Designing a minibinder against Structural protein P5

The starting design was a 66-residue minibinder that laid an extended N-terminal loop and the edge of a small sheet against Structural protein P5.

Target sequence, possibly a single domain of the protein: MSRGLANNNPGNIRRSKVRYKGEVQPSRDPSFKQFESPAWGYRAVFMLLHTYRVRHGLRTIREMISRWAPPSENHTEAYIRAVAADTGIGPDEALDTLDPATMVPVAAAISRVENGTVANPDEIRRGWELFTT

Starting binder: GAKDDTDAPKVELDASDFESEEDARLFKKRAKKNDYATIEEEDGIYYLVEINGEIYWVLFVDIEEQ

Backbone model:
Amino acid sequence: MSRGLANNNPGNIRRSKVRYKGEVQPSRDPSFKQFESPAWGYRAVFMLLHTYRVRHGLRTIREMISRWAPPSENHTEAYIRAVAADTGIGPDEALDTLDPATMVPVAAAISRVENGTVANPDEIRRGWELFTT
Amino acid sequence: GAKDDTDAPKVELDASDFESEEDARLFKKRAKKNDYATIEEEDGIYYLVEINGEIYWVLFVDIEEQ
């Protein structure tokens, strides 16, 4: 089991002052957030990507992944290509972060890259429901 | 893994920012119920709130809950 999945944090969101609903405090992981369930972890992924769009003007897979997994610590171009390939969305195509037909596949791709295993679609869908309510 | 970049502008709201004290209390109640994220600072807890398509960290000042 990957570190991210053990933390119910499929996006491997780092510890910070920001507290998401469903986050466990303190996290048992010294570097990464921990959530009560995978659904809460996916909700945080959706919320952070929506914040990227609304606050930072990031609109595409390339832009979002470049911030999510910057080249200083990651193989960012490979990550971008993997997400684009998994979703069938061009890496420079504008995303609607409030459209589940777009963002559920994007979150699944992020989870697969971060954790090395195919994401559970029921957990992602539950996370989307939490994000929208 | 991702860094948390919820670096939205901070604003303080009090009853004078609303048409009535009741409007202020209802707004605060909804923000706390729907809290997508929070930050605790020395002056209080800020709630992440989307207003007209823009995201803010909101501190509610002297607004009583029911």

The binder's N-terminal loop ran from Ala2, beside target Trp68, past target Val18 and Tyr20 to the helix bearing Arg55 and His56. Its second strand paired backbone to backbone with a target loop, Thr38 opposite Arg19, while binder Tyr36 and Ile55 rested on the target helix spanning Arg43 to Val54. The structures and effects described here all come from modelling, and none has been checked by experiment.

Lys3→Ser, in the binder's N-terminal loop, was predicted to leave binding about the same. Both side chains only grazed target Arg14, Leu48 and Tyr52, so the lysine's length and charge apparently contributed little. The starting design remained the parent.

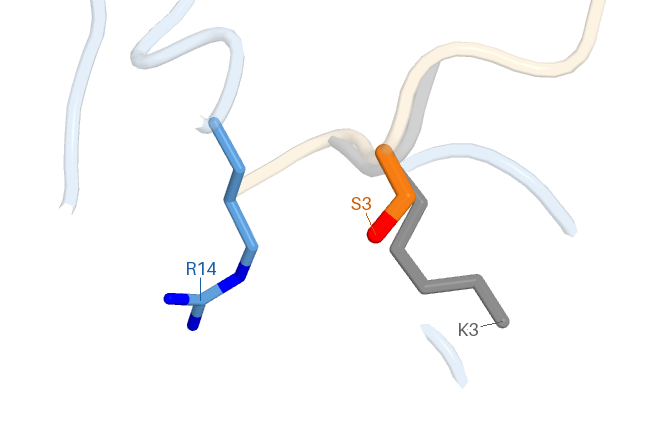
Lys3→Ser beside target Arg14, with the old side chain gray, the new one orange and target residues blue. In every panel, a dashed line is a polar contact in that particular model; the text counts only contacts that most of the models share.

Asp35→Gly, in the loop before the second strand, brought no appreciable predicted gain or loss. The aspartate had only brushed target Lys21 and Arg43. Glycine made a backbone hydrogen bond to Arg43, perhaps offset by its extra flexibility, and was not kept.

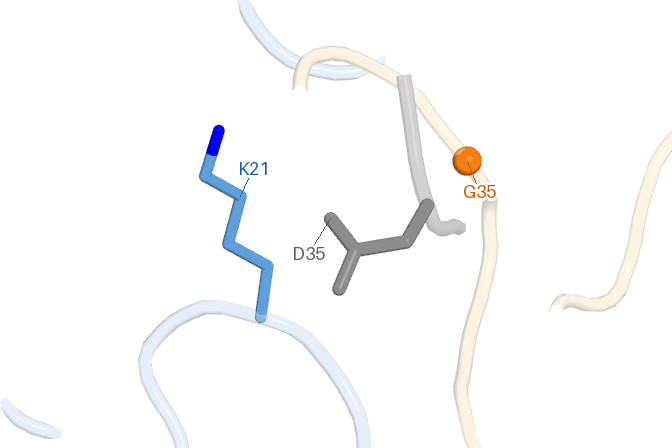
Asp35→Gly with target Lys21.

With Tyr36→Phe, on the second strand, the mutant was about as likely to bind as the parent, by the model. The ring still lay against target Met47, though the packing and backbone hydrogen bond with Arg43 disappeared. The hydroxyl seemed dispensable here, but the parent kept its tyrosine.

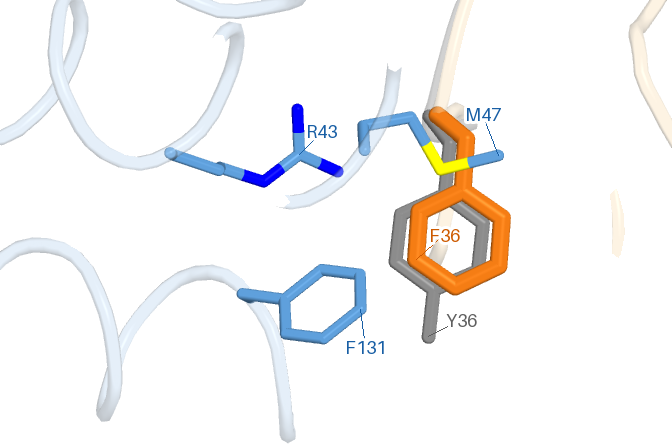
Tyr36→Phe with target Arg43, Met47 and Phe131.

Ala2→Pro was predicted to strengthen binding. Alanine had touched target Trp68 and made backbone hydrogen bonds with Asn12, Arg14 and Trp68. Proline retained only the bond to Arg14, but nestled against Ile13 and Leu48 as well as Trp68. Elsewhere, binder Ile55 reached target Arg55, and binder Asp5 lost its salt bridge to Arg67. A compact ring probably suited this hydrophobic patch while steadying the chain's end. This mutant became the parent.

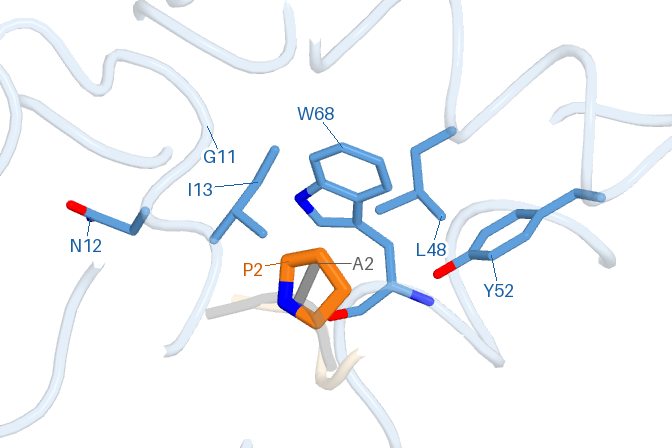
Ala2→Pro among target Asn12, Ile13, Leu48, Tyr52 and Trp68.

Ala37→Leu, on the second strand, was predicted to weaken binding sharply. Alanine had sat against target Tyr20, right beside the backbone pairing, and with leucine the model found no reliable way to dock the binder. There was probably too little room for a branched side chain.

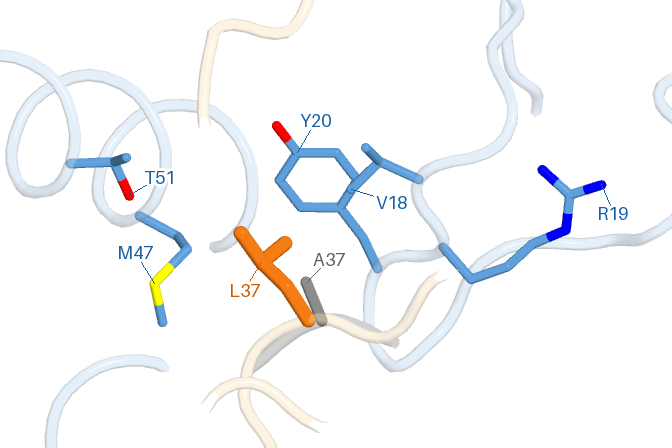
Ala37→Leu with target Val18, Arg19, Tyr20, Met47 and Thr51.

Ala37→Tyr also produced a large predicted loss. An aromatic ring can stack on a residue like target Tyr20, but no convincing complex emerged. Crowding again seemed the likely cause, and alanine stayed.

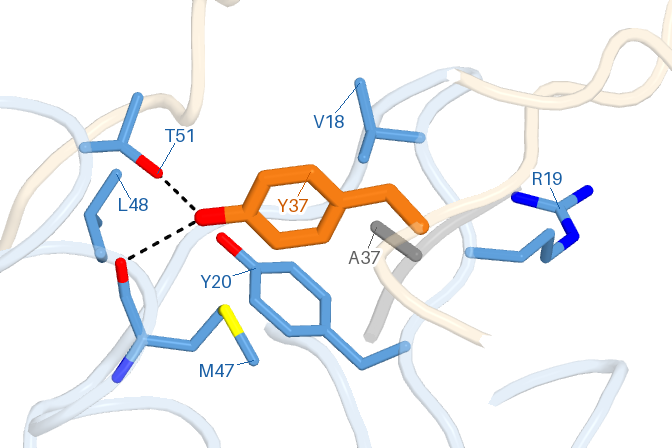
Ala37→Tyr with target Val18, Tyr20, Met47, Leu48 and Thr51.

Changing the binder's Leu48→Asp, on the third strand, was predicted to destabilize the complex. Leucine had lightly touched target Met47 and Thr51, whereas aspartate held no consistent contact. Binder Asp5 gained interactions with target Arg55 and His56, but binder Pro9 slipped off Arg55. A charge may have been ill suited to this partly hydrophobic spot, or to the sheet itself, and the change was dropped.

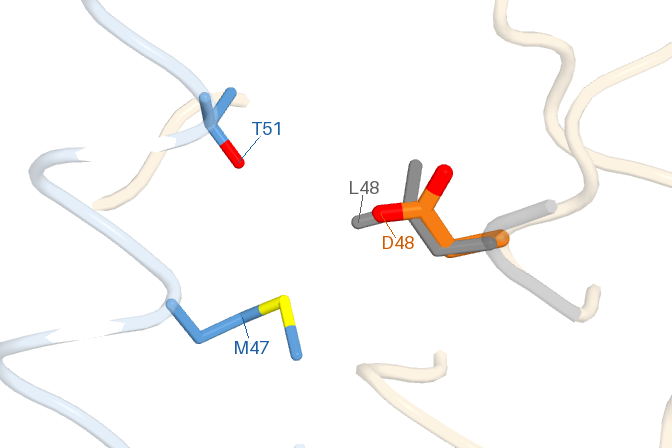
Binder Leu48→Asp with target Met47 and Thr51.

Ala37→Ser made the binder less likely to bind, by the model. The packing on target Tyr20 faded to glancing contacts with Val18, Arg19, Tyr20 and Met47, although binder Lys3 and Asp4 picked up contacts with target Ser16 and Leu48, respectively. Taken with leucine and tyrosine, this suggested that position 37 needed to be both small and nonpolar.

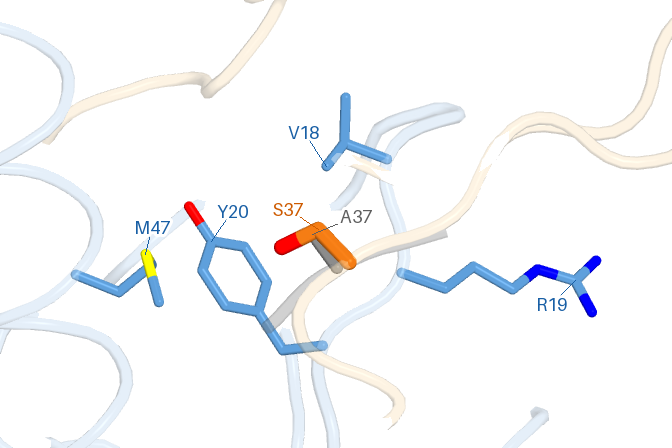
Ala37→Ser with target Val18, Arg19, Tyr20 and Met47.

Asp4→Pro, in the N-terminal loop, was predicted to boost binding. Aspartate had hydrogen-bonded to target Ser16 and leaned on Ser16 and Val18. Proline gave up that bond and settled among Ile13, Val18, Tyr20 and Leu48, largely nonpolar surroundings that plausibly preferred a ring to a carboxylate. Its neighbours engaged too: binder Lys3 lay against target Ser16, while Asp5 hydrogen-bonded to His56 and recovered its salt bridge to Arg67. The mutant, with prolines at 2 and 4, became the parent.

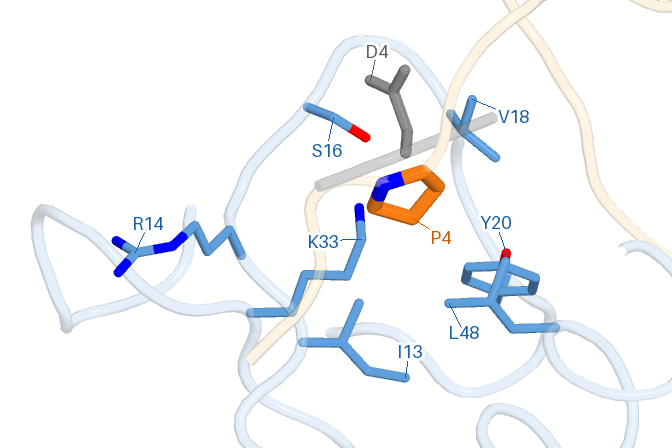
Asp4→Pro among target Ile13, Ser16, Val18, Tyr20 and Leu48.

Pro2→Ile was predicted to diminish binding severely. In place of proline's fit against target Ile13, Leu48 and Trp68, and its backbone bond to Arg14, there was no dependable binding mode. Since even alanine had been accommodated, isoleucine's branched bulk was the likelier problem, and hydrophobicity alone did not suffice. Proline stayed.

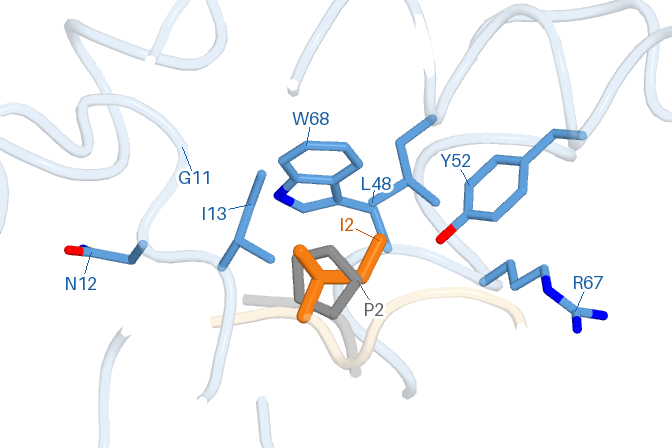
Pro2→Ile with target Asn12, Ile13, Leu48, Tyr52 and Trp68.

For Ile39→Trp, on the second strand, the result was a predicted loss. Isoleucine had covered both Lys17 and Val18 of the target loop, but tryptophan reached only Lys17. The larger ring apparently could not reproduce the close fit to Val18, and it was not retained.

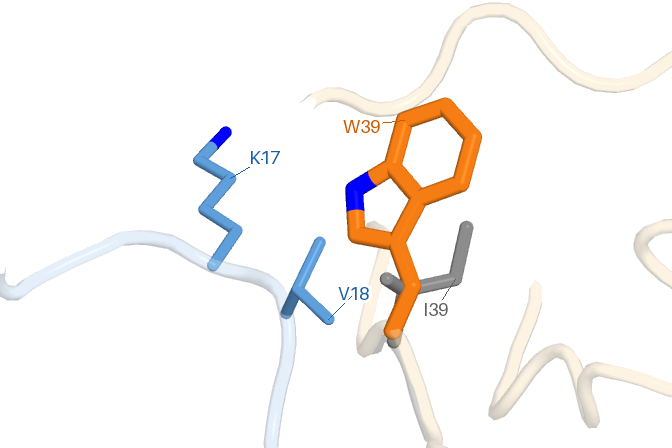
Ile39→Trp with target Lys17 and Val18.

Gly1→Ile left the binder far less likely to bind, by the model, which could no longer place it with confidence. Glycine had made only faint contacts, but with target Gly11, Asn12, Arg14, Trp68 and Glu114 all nearby. The N-terminus may have occupied a confined, partly polar recess with no space for a bulky side chain. Glycine was kept.

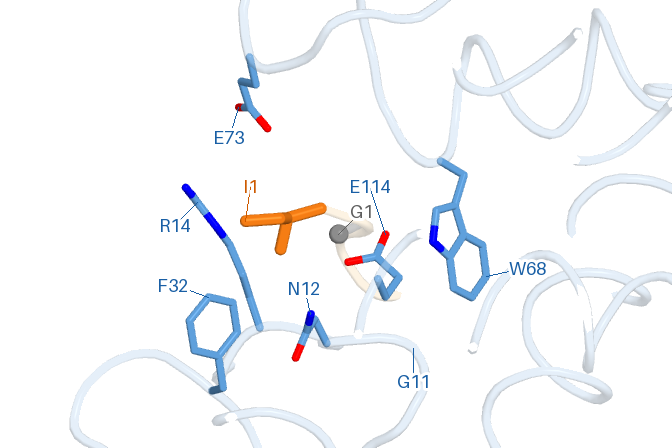
Gly1→Ile with target Gly11, Asn12, Arg14, Trp68 and Glu114.

Lys32→Arg, in the binder's first helix, had essentially no effect on predicted binding. Either residue barely reached target Lys21, as one might expect for an exchange of positive charges at the rim of the interface. The parent was unchanged.

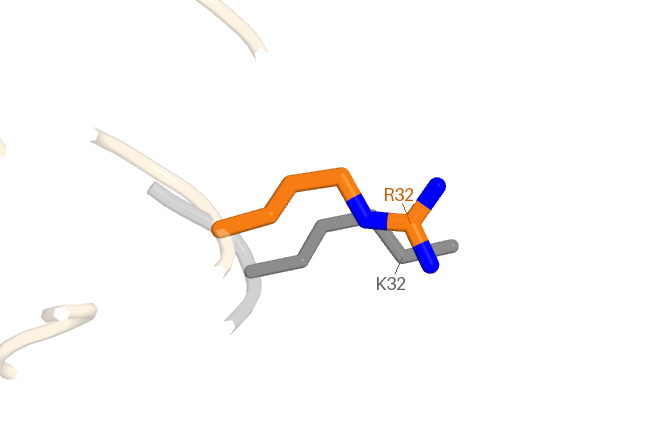
Lys32→Arg, with no target residue near enough to be drawn.

Asp7→Leu, further along the N-terminal loop, was predicted to weaken binding. The backbone hydrogen bond to target Arg55 survived, but the contact with His56 did not. With Arg55 and Arg67 in the vicinity, an acidic side chain probably suited this surface better than a greasy one, so aspartate remained.

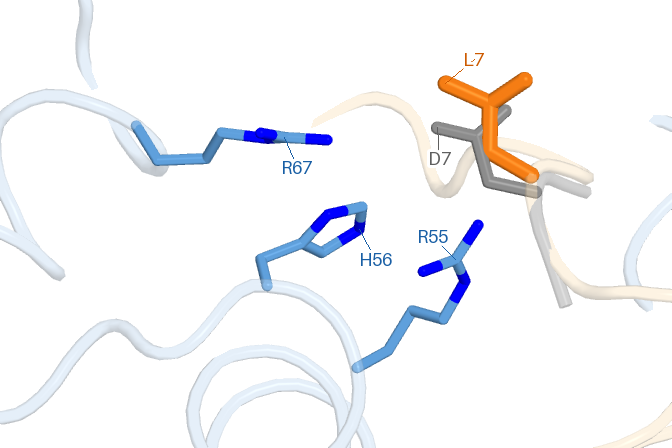
Asp7→Leu with target Arg55, His56 and Arg67.

Glu40→Met, on the second strand, was predicted to destabilize the complex greatly, leaving no trustworthy docked arrangement. Glutamate had only skimmed target Lys17, so its contacts did not explain an effect this large. The change was discarded.

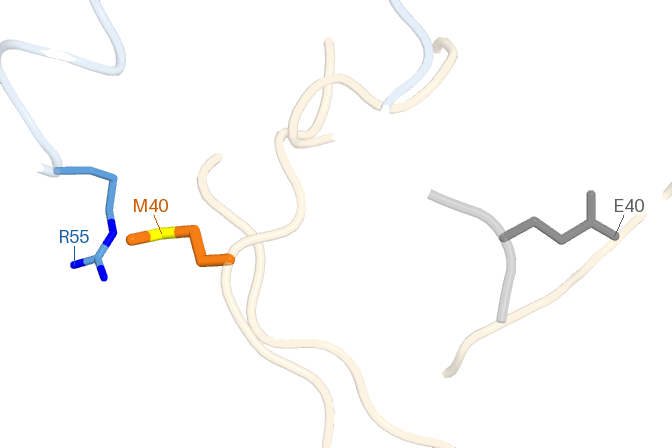
Glu40→Met, laid onto the parent's pose, with target Arg55.

Asp35→Pro gave a predicted gain. In this parent, aspartate formed a salt bridge with target Lys21 and a backbone hydrogen bond to Arg43. Proline sacrificed the bridge and kept the bond, while the adjacent binder Asn34 acquired hydrogen bonds to target Arg43 and the backbone of Phe131. Glycine had also removed the charge, in an earlier parent and without benefit, which suggested that proline helped by fixing the loop's shape. The change was carried forward.

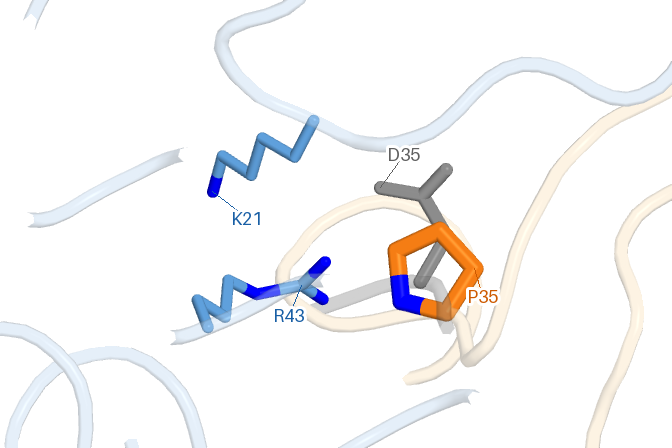
Asp35→Pro with target Lys21 and Arg43.

Ala8→Leu, in the N-terminal loop, was predicted to diminish binding markedly. Leucine packed against target Arg55, which alanine had hardly touched, and binder Pro9 and Ile55 joined it there. However, binder Asp7 lost its backbone bond to Arg55, Pro4 came away from target Leu48, and Asn34 lost its bond to target Phe131. The added bulk seemed to buy local contact by shifting the binder off its other anchors. Alanine stayed.

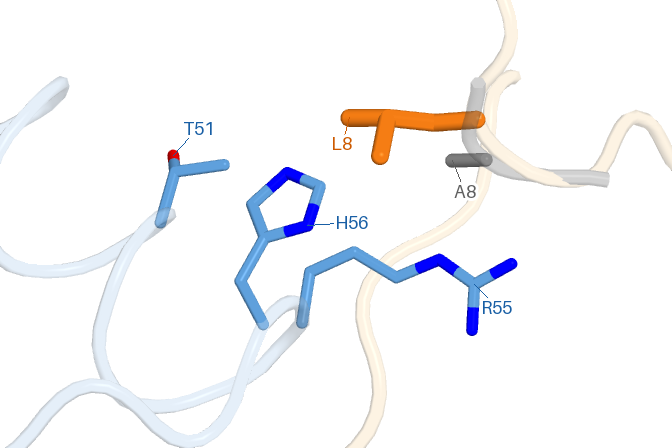
Ala8→Leu with target Thr51, Arg55 and His56.

The best design overall combined Ala2→Pro, Asp4→Pro and Asp35→Pro. It was far more likely to bind than the starting design, by the model, and its interface was predicted with confidence.

Final binder: GPKPDTDAPKVELDASDFESEEDARLFKKRAKKNPYATIEEEDGIYYLVEINGEIYWVLFVDIEEQ

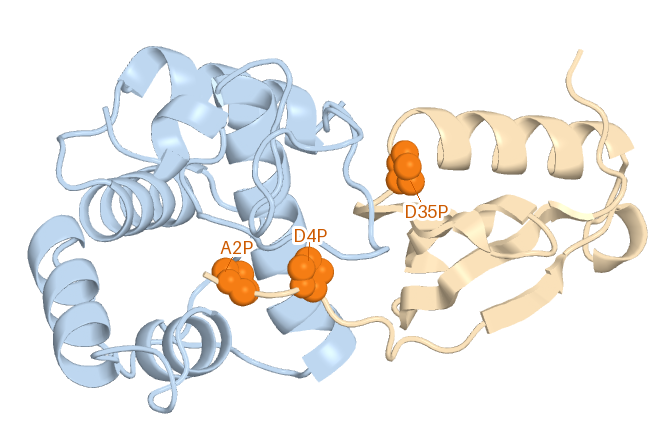
The final complex, with the target pale blue, the binder pale orange and the side chains that differ from the start as orange spheres.

Against this target, the predictions favor a closely fitted N-terminal loop. Glycine suits position 1, and prolines at 2 and 4 fill the hydrophobic surface formed by target Ile13, Val18, Tyr20, Leu48 and Trp68, with the binder's backbone bonded to target Arg14. The loop should then turn acidic, with Asp5 and Asp7 near target Arg55, His56 and Arg67, and stay small at position 8.

Along the sheet, the predictions favor proline at 35 to position Asn34, an aromatic ring at 36 on target Met47, and alanine at 37 against target Tyr20. Binder Thr38 pairs with the backbone of target Arg19, and Ile39 covers Lys17 and Val18. Binder Glu41, Ile55 and Trp57 complete the modelled interface, with a salt bridge to target Lys17, packing on Thr51 and Val54, and packing on Val18, respectively, though none of them was varied. Binder positions 3 and 32 tolerated the changes tried.

The predictions argue against bulky side chains at binder positions 1, 2, 8, 37 and 39, against serine at 37 or aspartate at 48, and against trading Asp7 or Glu40 for a hydrophobic residue. Every predicted gain came from a compact, rigid residue in a loop, while reaching for more contact with a large hydrophobic side chain was consistently disfavored.